Swapping side chains on a minibinder for signal peptidase I

The target is signal peptidase I from Pseudonocardiaceae, possibly a single domain of it: MTRSGRTYGAWLRTRLARRWVSVTVEGDSMRPTFNPGDRVLARRVKTTPQAGDIVVVEAPVLLGNRSTWHLPPPGPGDLDRRWLIKRVAAVGGDLVPAAAAGVLAAGEVVPPGSLLVVGDNPAHSHDSRHLGPIPVDRVIGRVVPSRRIRSDFS

The starting design is an 87-residue minibinder: DWLNEVEPETFYIMMEELFKDLKEEGKDDIKTLKDILRDLLKLFFEYVRKNPDDPEVFYYLGKFLELLREVNSPEEIMEMVEENLNQ

Predicted complex (target, then binder):
């Protein structure tokens, strides 16, 4: 014990929360990669995600039938915001791939400082095809691998 | 508390990143690392007690012991393990 009866548990949780966030999957947009109820862990990073990464992003606010990114990025401990889990299809400077085309047409250039995301279950996903490019400052973190079949190598 | 529900592989990744951060911050002195490792071992044993049939337990216990040996003597490691067996 390095302190008067206090465990390191609270310190350790605070320390890890600076780098990591735990999110419970809701909805079907990432099936079969993730199912509703799955718990995923995301590493908070300041670097721009790459195509193929799975990210947690803050959902846009709907005003009427349009979306807005007016809200500031969530701060530490702002767990009441709606967060989405999606796969990065393209980043700023890339050509828009056919799979992420919609608001931006295939072959257009993704704006600098933004990215396109698409759910792994496209028919059940509301993503950049409908919402357009997402500012990178809305990225909460990159999802790390969950438990693998490796534990069942038998 | 989501920390003791994290699967062993992911827990190991989190520990490696924590130690990397501590090294970058200049907080990787031996006393600090020993204290942190003791708390992490406690959390790992809480997982083990809740999941006695998890087939990965022995594999990741071995990985954890490798981390412990980087900064602890064998005697210190035995003391830490014994503390958790008496919980």
């Amino acid at each position: 014990m390095t302190r008067s009866g206090r465990t390191y548990g609270a310190w350790l949780r605070t320390r890890l929360a600076r780098r990591w966030v735990s999110v419970t999957v809701e909805g079907d947009s990432m099936r079969p990669t993730f199912n509703p109820g799955d718990r995923v862990l995301a590493r908070r990073v300041k670097t721009t995600p790459q195509a193929g990464d799975i990210v947690v992003v803050e959902a846009p606010v709907l005003l009427g039938n349009r979306s807005t990114w007016h809200l500031p990025p969530p701060g530490p401990g702002d767990l009441d915001r709606r967060w989405l889990i999606k796969r990065v299809a393209a980043v700023g400077g890339d050509l828009v791939p056919a799979a992420a085309a919609g608001v931006l047409a295939a072959g257009e250039v993704v704006p600098p400082g933004s990215l396109l995301v698409v759910g792994d279950n496209p028919a059940h996903s509301h993503d950049s095809r409908h919402l357009g490019p997402i500012p990178v400052d809305r990225v909460i973190g990159r999802v790390v691998p969950s438990r693998r079949i490796r534990s069942d190598f038998s | 508390d989501w920390l003791n529900e994290v699967e062993p592989e992911t827990f190991y990744i989190m520990m490696e990143e924590l130690f990397k951060d501590l090294k970058e911050e200049g907080k990787d002195d031996i006393k600090t690392l020993k204290d942190i490792l003791r708390d992490l071992l406690k959390l790992f044993f809480e997982y083990v007690r809740k999941n006695p049939d998890d087939p990965e337990v022995f594999y990741y216990l071995g990985k954890f012991l490798e981390l412990l040996r980087e900064v602890n003597s064998p005697e210190e490691i035995m003391e830490m393990v014994e503390e958790n067996l008496n919980q």

The site combines exposed hydrophobic side chains with many arginines. A target helix presents Trp11, Leu12 and Leu16 alongside Arg13 and Arg15, while neighbouring strands supply Trp20, Leu41, Arg39 and Arg43. The binder, which has four helices, meets this surface mainly with its N-terminal loop and helices 1 and 2. Every structure here, and every gain, loss or tie, comes from computation rather than measurement.

1. The swap p.Ile13Pro replaces a residue in binder helix 1 that only grazes the target's Trp20. Predicted binding is reduced relative to the starting design, which remains the running best. No reliable pose emerges. Proline lacks a backbone NH and tends to kink helices, so the likely cost is a distorted helix 1.

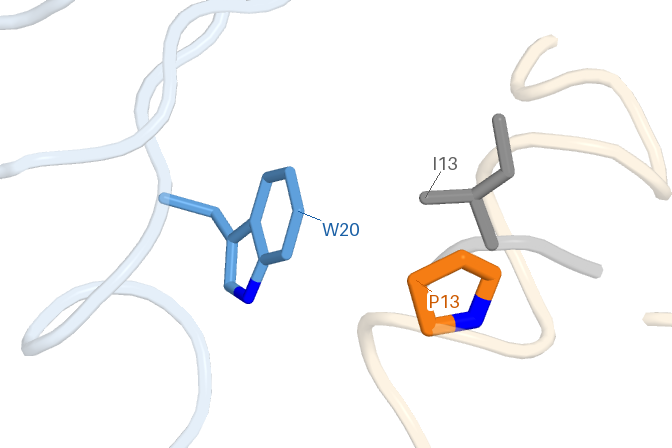
Close-up of p.Ile13Pro near target Trp20, with the old side chain in gray, the new one in orange and target residues in blue. Each close-up shows one of several predicted models, with close polar atoms joined by dashes; the text goes by what most predictions agree on, which may be fewer bonds.

2. In p.Leu43Arg/p.Glu56Leu, the outgoing binder Leu43 in helix 2 rests against target Leu12, and Glu56 in helix 3 brushes target Arg148 and Arg150. With these swaps in place, the target is predicted to be engaged about as well as by the running best, which stays. The pose shifts, the binder's Arg43 finds no lasting partner, and its Leu56 settles against target Ile149. Either both positions are forgiving or a gain offsets a loss.

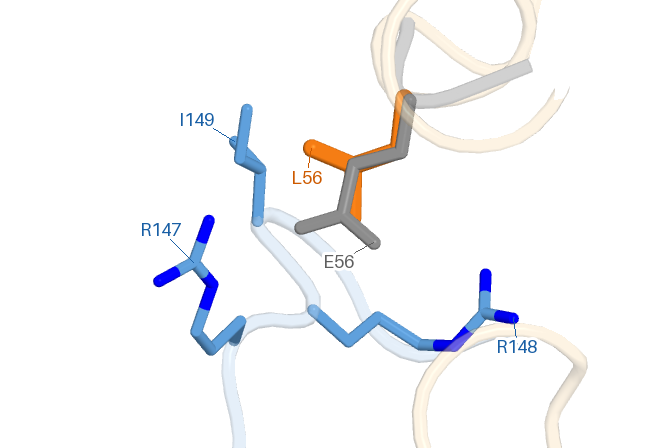
The p.Glu56Leu swap near target Arg147, Arg148 and Ile149, with the old binder laid onto the new pose.

3. The variant p.Glu25Tyr/p.Glu56Tyr removes binder Glu25, which forms a salt bridge with target Arg15 from helix 1, and the lightly engaged Glu56. Modelled affinity slips, and the pair is dropped. The complex cannot be placed with confidence. Losing the salt bridge is a plausible cause, though tyrosine's bulk at either position could contribute.

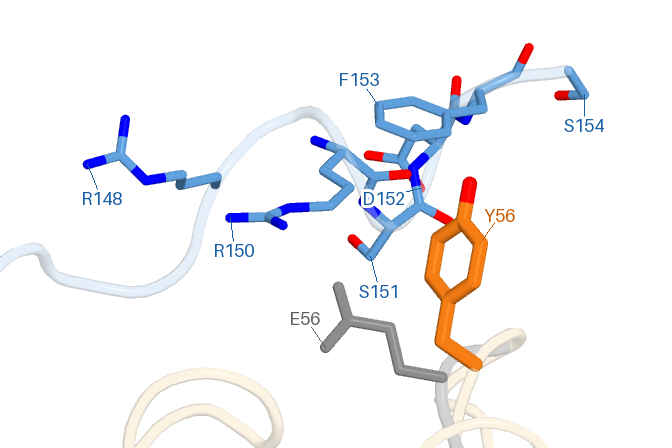
The p.Glu56Tyr swap near target Arg148, Arg150, Ser151, Asp152, Phe153 and Ser154, with the variant laid onto the earlier pose.

4. The swaps p.Thr10Asp/p.Asp21Glu both fall in binder helix 1, where Thr10 lies against target Leu41 and Asp21 pairs with target Arg19. This variant is predicted to bind more tightly and becomes the running best. In a shifted pose, Asp10 keeps the Leu41 contact and Glu21 bridges to both Arg15 and Arg19. Binder Glu9 gains a hydrogen bond to the backbone of target Arg147, while binder Met14 leaves target Leu16. Extra negative charge and a longer reach may suit this basic surface, but neither swap can be credited alone.

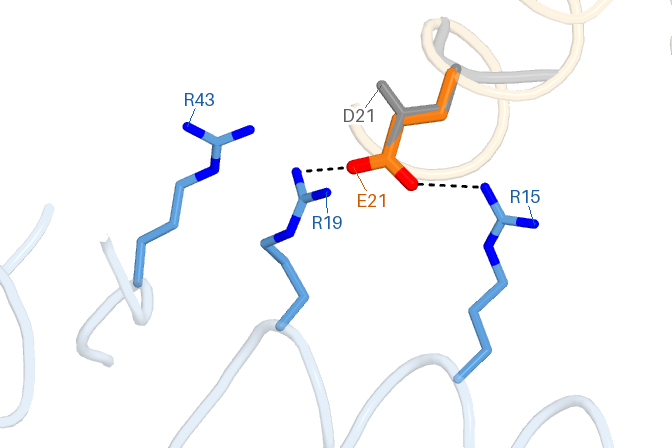
The p.Asp21Glu swap among target Arg15, Arg19 and Arg43, with the old binder laid onto the new pose.

5. The swap p.Met14Phe changes a binder helix 1 residue nestled against target Trp20 and Leu41. Predicted recognition of the target is poorer, so Met14 stays. Phe14 keeps those partners and adds Leu16, so the contacts alone do not explain the loss. A rigid ring may fit less comfortably than flexible methionine.

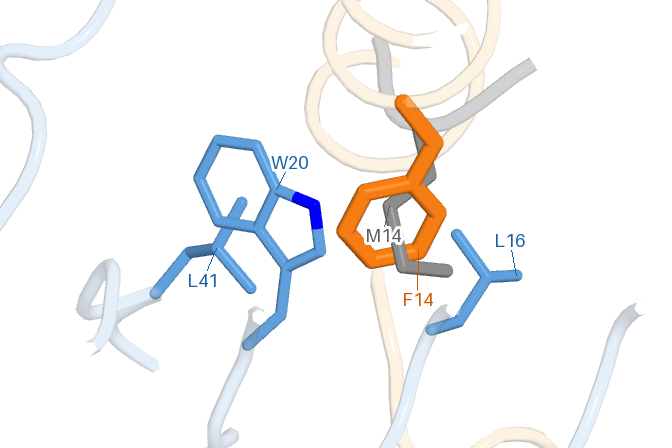
The p.Met14Phe swap beside target Leu16, Trp20 and Leu41.

6. With p.Glu21Ser, the binder gives up the acid that bridges to target Arg15 and Arg19. The consequence for complex formation is a large predicted loss, and the swap is set aside. Ser21 manages a hydrogen bond to Arg15, but the pose moves: binder Asp1 and Leu3 lose target Arg13, and binder Glu9 loses its hydrogen bond to Arg147. A short, neutral hydroxyl is apparently a poor substitute for a carboxylate here.

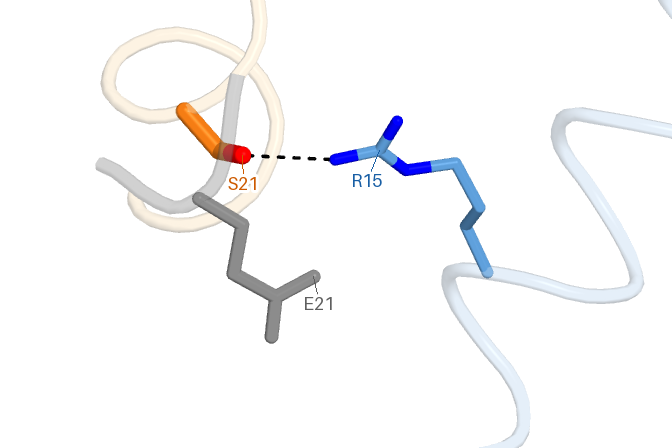
The p.Glu21Ser swap beside target Arg15, with the old binder laid onto the new pose.

7. The swap p.Met14Trp again replaces the binder methionine touching target Trp20 and Leu41. Predicted binding is greatly reduced, and the running best stands. No dependable pose is found. Since phenylalanine does worse than methionine and tryptophan worse still, the space probably has little room for rings.

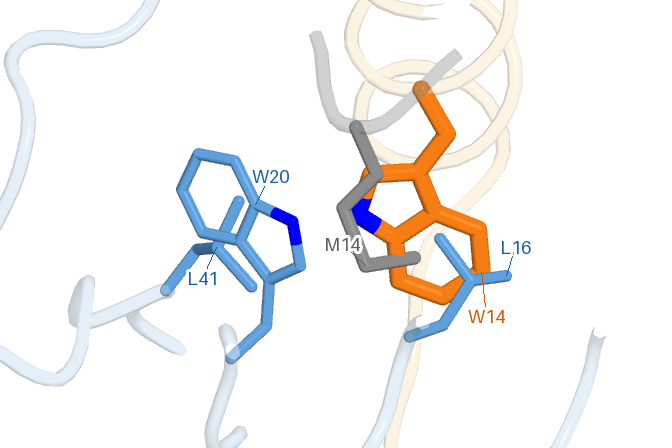
The p.Met14Trp swap near target Leu16, Trp20 and Leu41, with the variant laid onto the earlier pose.

8. In p.Glu5Lys/p.Glu21Gln, Glu5 of the binder's N-terminal loop pairs with target Arg39 beforehand, and Glu21 with Arg15 and Arg19. The target is predicted to be engaged far worse than by the running best, so neither swap is kept. The docking becomes uncertain. Lysine could repel Arg39, and glutamine has glutamate's shape without its charge, so either may be responsible.

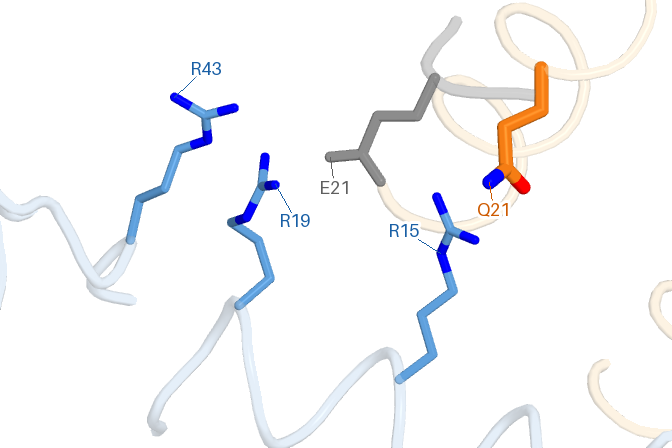
The p.Glu21Gln swap near target Arg15, Arg19 and Arg43, with the variant laid onto the earlier pose.

9. The variant p.Glu7Ala/p.Leu43Asp alters binder Glu7, a loop residue with no consistent target partner, and binder Leu43, which leans on target Leu12. Computed affinity falls steeply, and the variant is discarded. There is no trustworthy pose to inspect. Arginine passed at position 43 in variant 2, so losing leucine seems an incomplete explanation. Aspartate is short, charged and a weak helix former, and may sit badly beside Leu12, though removing Glu7 could also matter.

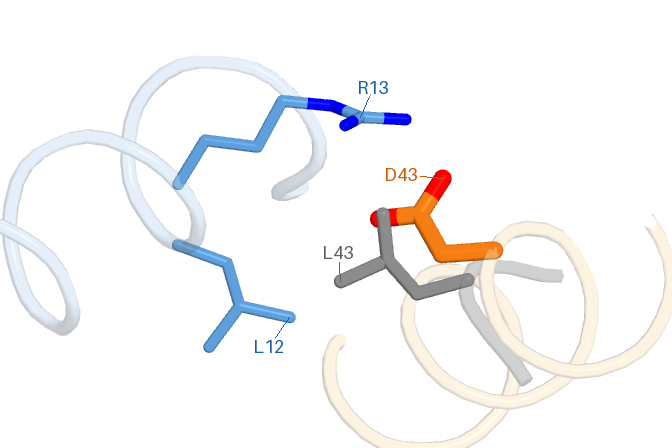
The p.Leu43Asp swap near target Leu12 and Arg13, with the variant laid onto the earlier pose.

10. The swaps p.Glu21Tyr/p.Tyr59Trp replace the binder's partner for target Arg15 and Arg19, plus a helix 3 tyrosine with no regular target contact. This variant is predicted to bind far less tightly than the running best and goes no further. Its placement is unresolved. The result fits a need for an acid at position 21, although Trp59 might separately disturb the binder's fold.

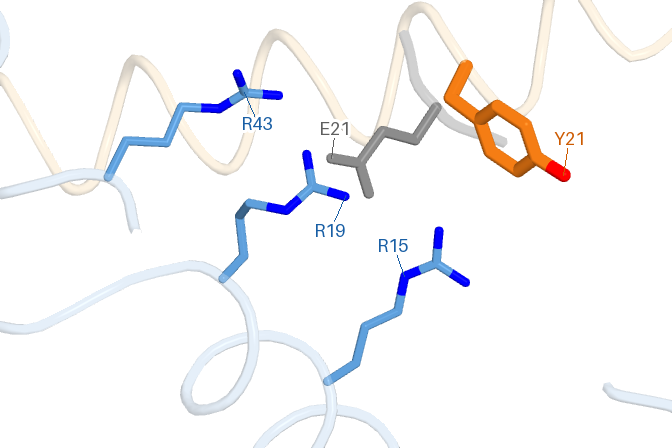
The p.Glu21Tyr swap near target Arg15, Arg19 and Arg43, with the variant laid onto the earlier pose.

11. In p.Leu3Glu/p.Glu25Trp, the binder's loop residue Leu3 starts against target Arg13 and Leu16, and its Glu25 is paired with Arg15. Modelled recognition is much poorer, and both original residues stay. No convincing complex forms in the model. Glu3 would bring charge to hydrophobic Leu16, while Trp25, like the earlier tyrosine, cannot make a salt bridge. Their shares of the loss are unknown.

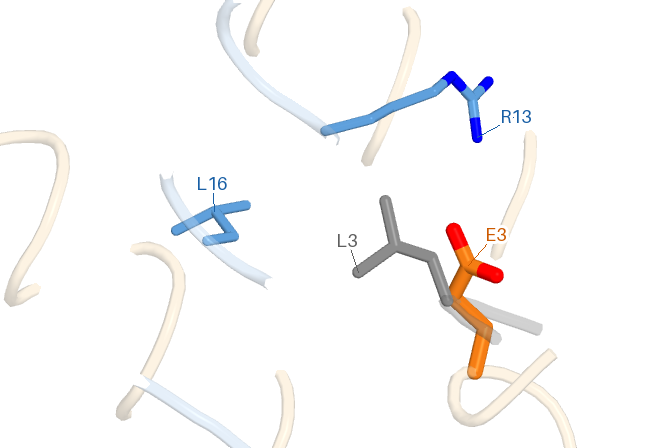
The p.Leu3Glu swap near target Arg13 and Leu16, with the variant laid onto the earlier pose.

12. The variant p.Asp10Glu/p.Asp29Phe lengthens the binder acid lying against target Leu41 and replaces a loop residue without a stable target contact. The predicted effect on complex formation is a loss, so the running best holds. Glu10 keeps Leu41 and gains a salt bridge to target Arg39, while Phe29 finds no partner. The pose shifts, with binder Ile36 meeting target Leu12 and binder Asp39 leaving target Tyr8. The cause is unclear, but a new salt bridge evidently does not guarantee a better design.

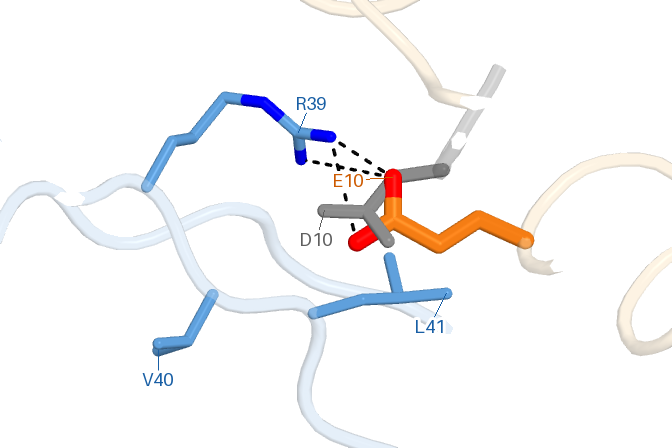
The p.Asp10Glu swap beside target Arg39, Val40 and Leu41.

13. The swap p.Leu40Ile reshapes a binder helix 2 residue that sits against target Leu12. Predicted binding is essentially unchanged, and Leu40 is retained. Ile40 only skims Leu12, while binder Met15 picks up target Leu16. This conservative hydrophobic change seems tolerated, perhaps because the new contact compensates.

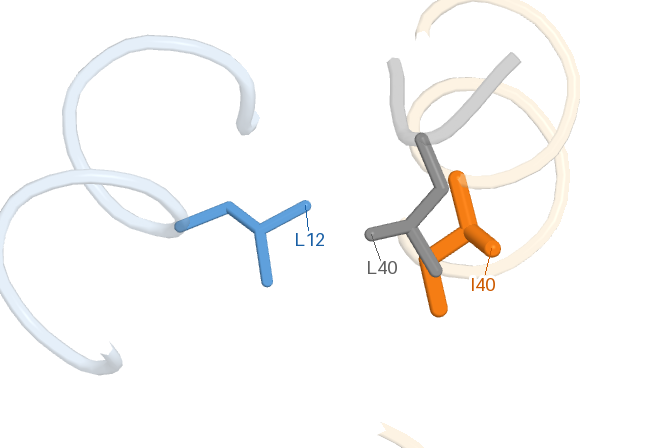
The p.Leu40Ile swap beside target Leu12.

14. With p.Glu56Asp, the binder shortens a helix 3 acid that, in the running best, forms a salt bridge with target Arg148. The target is predicted to be engaged about equally well, and the swap is not adopted. Asp56 merely brushes Arg150, and binder Asp35 gains contact with target Arg6. The Arg148 bridge from this position appears dispensable, in line with the tie in variant 2.

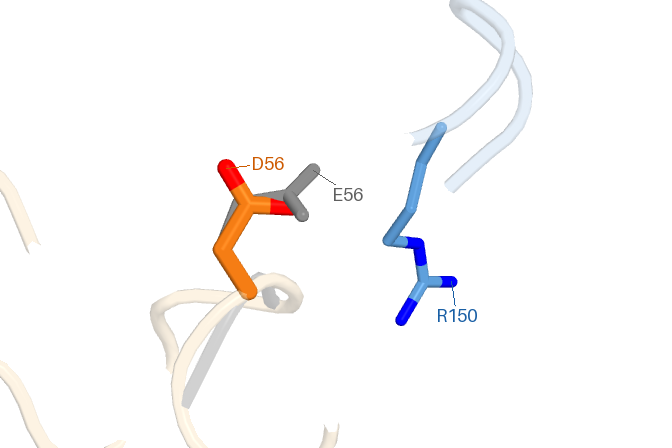
The p.Glu56Asp swap near target Arg150, with the old binder laid onto the new pose.

15. The swap p.Glu83Ala lies in binder helix 4, where Glu83 has no persistent contact with the target. Predicted affinity climbs sharply, making this the running best. Ala83 has no partner either, yet helix 1 gains contacts: binder Glu17 with target Arg19, Leu18 with Leu16, and Leu22 with Trp11. Binder Lys27 also no longer sits close to the like-charged target Arg15. The effect is presumably indirect. Alanine favors helices and may steady the binder's fold, but the contacts do not establish that.

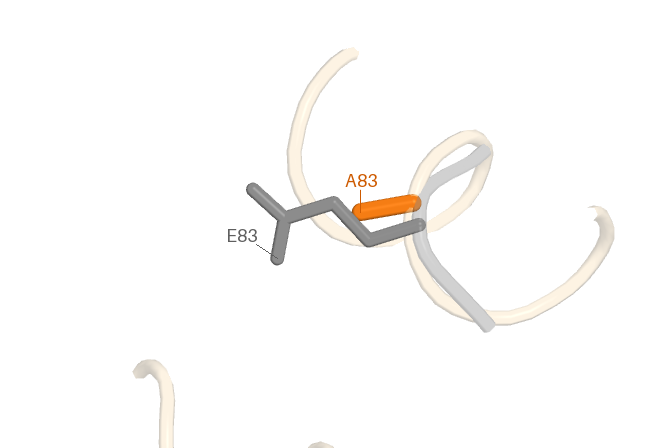
The p.Glu83Ala swap, with the old binder laid onto the new pose and no target residue close enough to draw.

16. In p.Leu18Thr/p.Glu21Asp, binder Leu18 initially touches target Arg15 and Leu16, and Glu21 bridges to Arg15 and Arg19. The variant is predicted to bind more tightly and takes over as the running best. Thr18 keeps Leu16, while Asp21 switches to target Arg43. Binder Val6 and Asp10 gain contact with target Leu41 and Val144 respectively, although binder Leu3 lets go of Arg13 and Glu17 of Arg19. The smaller side chains may together let helix 1 seat better. Position 21 seems to accept either acid, depending on its neighbours.

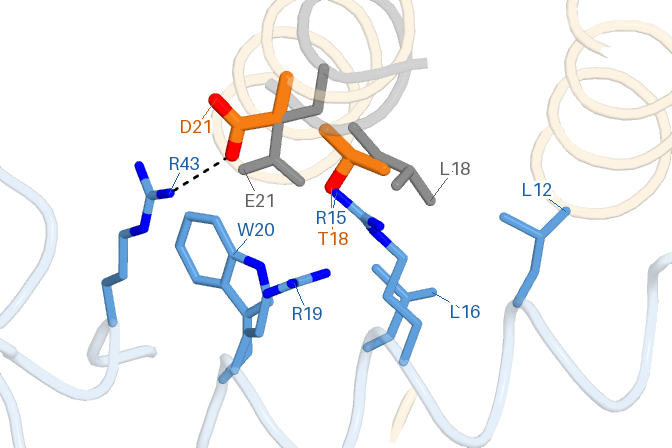
The p.Leu18Thr/p.Glu21Asp swaps among target Leu12, Arg15, Leu16, Arg19, Trp20 and Arg43.

17. The variant p.Ile13Glu/p.Asp35Glu changes binder Ile13, now resting on target Val144 and Ser146, and Asp35 in helix 2, which touches target Tyr8. Computed recognition is far poorer, and the pair is rejected. Glu35 keeps Tyr8, but Glu13 scarcely reaches its partners, and binder Glu9 loses its hydrogen bond, salt bridge and packing with target Arg147. Placing a charge at the hydrophobic Val144 contact is the likelier cause, though the swaps are not tested separately.

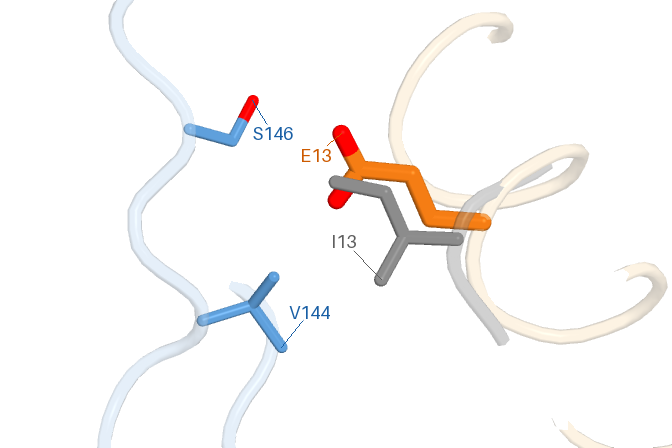
The p.Ile13Glu swap beside target Val144 and Ser146.

The overall best is variant 16, which is predicted to bind far better than the start and has a confidently modelled interface. It carries p.Thr10Asp/p.Leu18Thr/p.Glu83Ala, with position 21 back at its original aspartate.

Its sequence is: DWLNEVEPEDFYIMMEETFKDLKEEGKDDIKTLKDILRDLLKLFFEYVRKNPDDPEVFYYLGKFLELLREVNSPEEIMEMVEANLNQ

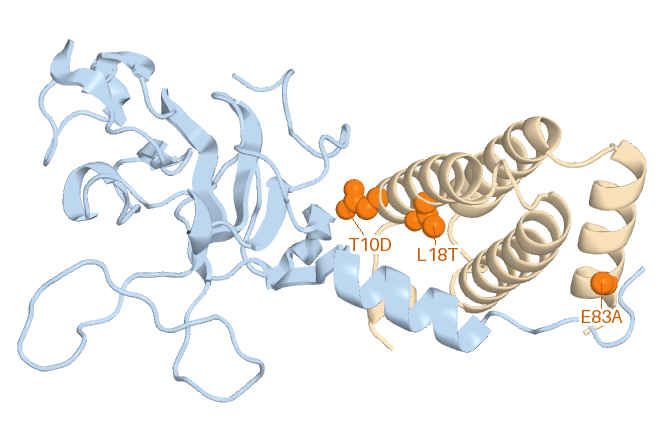
The whole final complex, with the target in pale blue, the binder in pale orange and side chains that differ from the start as orange spheres.

The predictions favor a binder that covers this target's hydrophobic patches and surrounds them with acids. The clearest preferences are in binder helix 1: flexible methionine at 14 against target Leu16, Trp20 and Leu41, and aspartate or glutamate at 21 facing the arginines. Paired swaps also support hydrophobic Ile13 against target Val144, Thr18 against Leu16, and Asp10, which ends up hydrogen bonded to Ser146 and paired with Arg148. Binder Glu5, Glu9, Glu17 and Glu25 meet target Arg39, Arg147, Arg43 and Arg15 respectively, though none is tested alone. Binder Trp2 and Leu3 cover target Leu16, while Ile36, Leu40 and Leu43 cover Leu12, with some latitude at 40 and 43. Away from the interface, alanine is favored at 83.

The predictions disfavor proline at binder position 13, aromatic rings at 14 and neutral residues at 21. On the weaker evidence of paired swaps, they also argue against lysine at 5, aromatics at 25, and acids at the hydrophobic contacts made by positions 3, 13 and 43.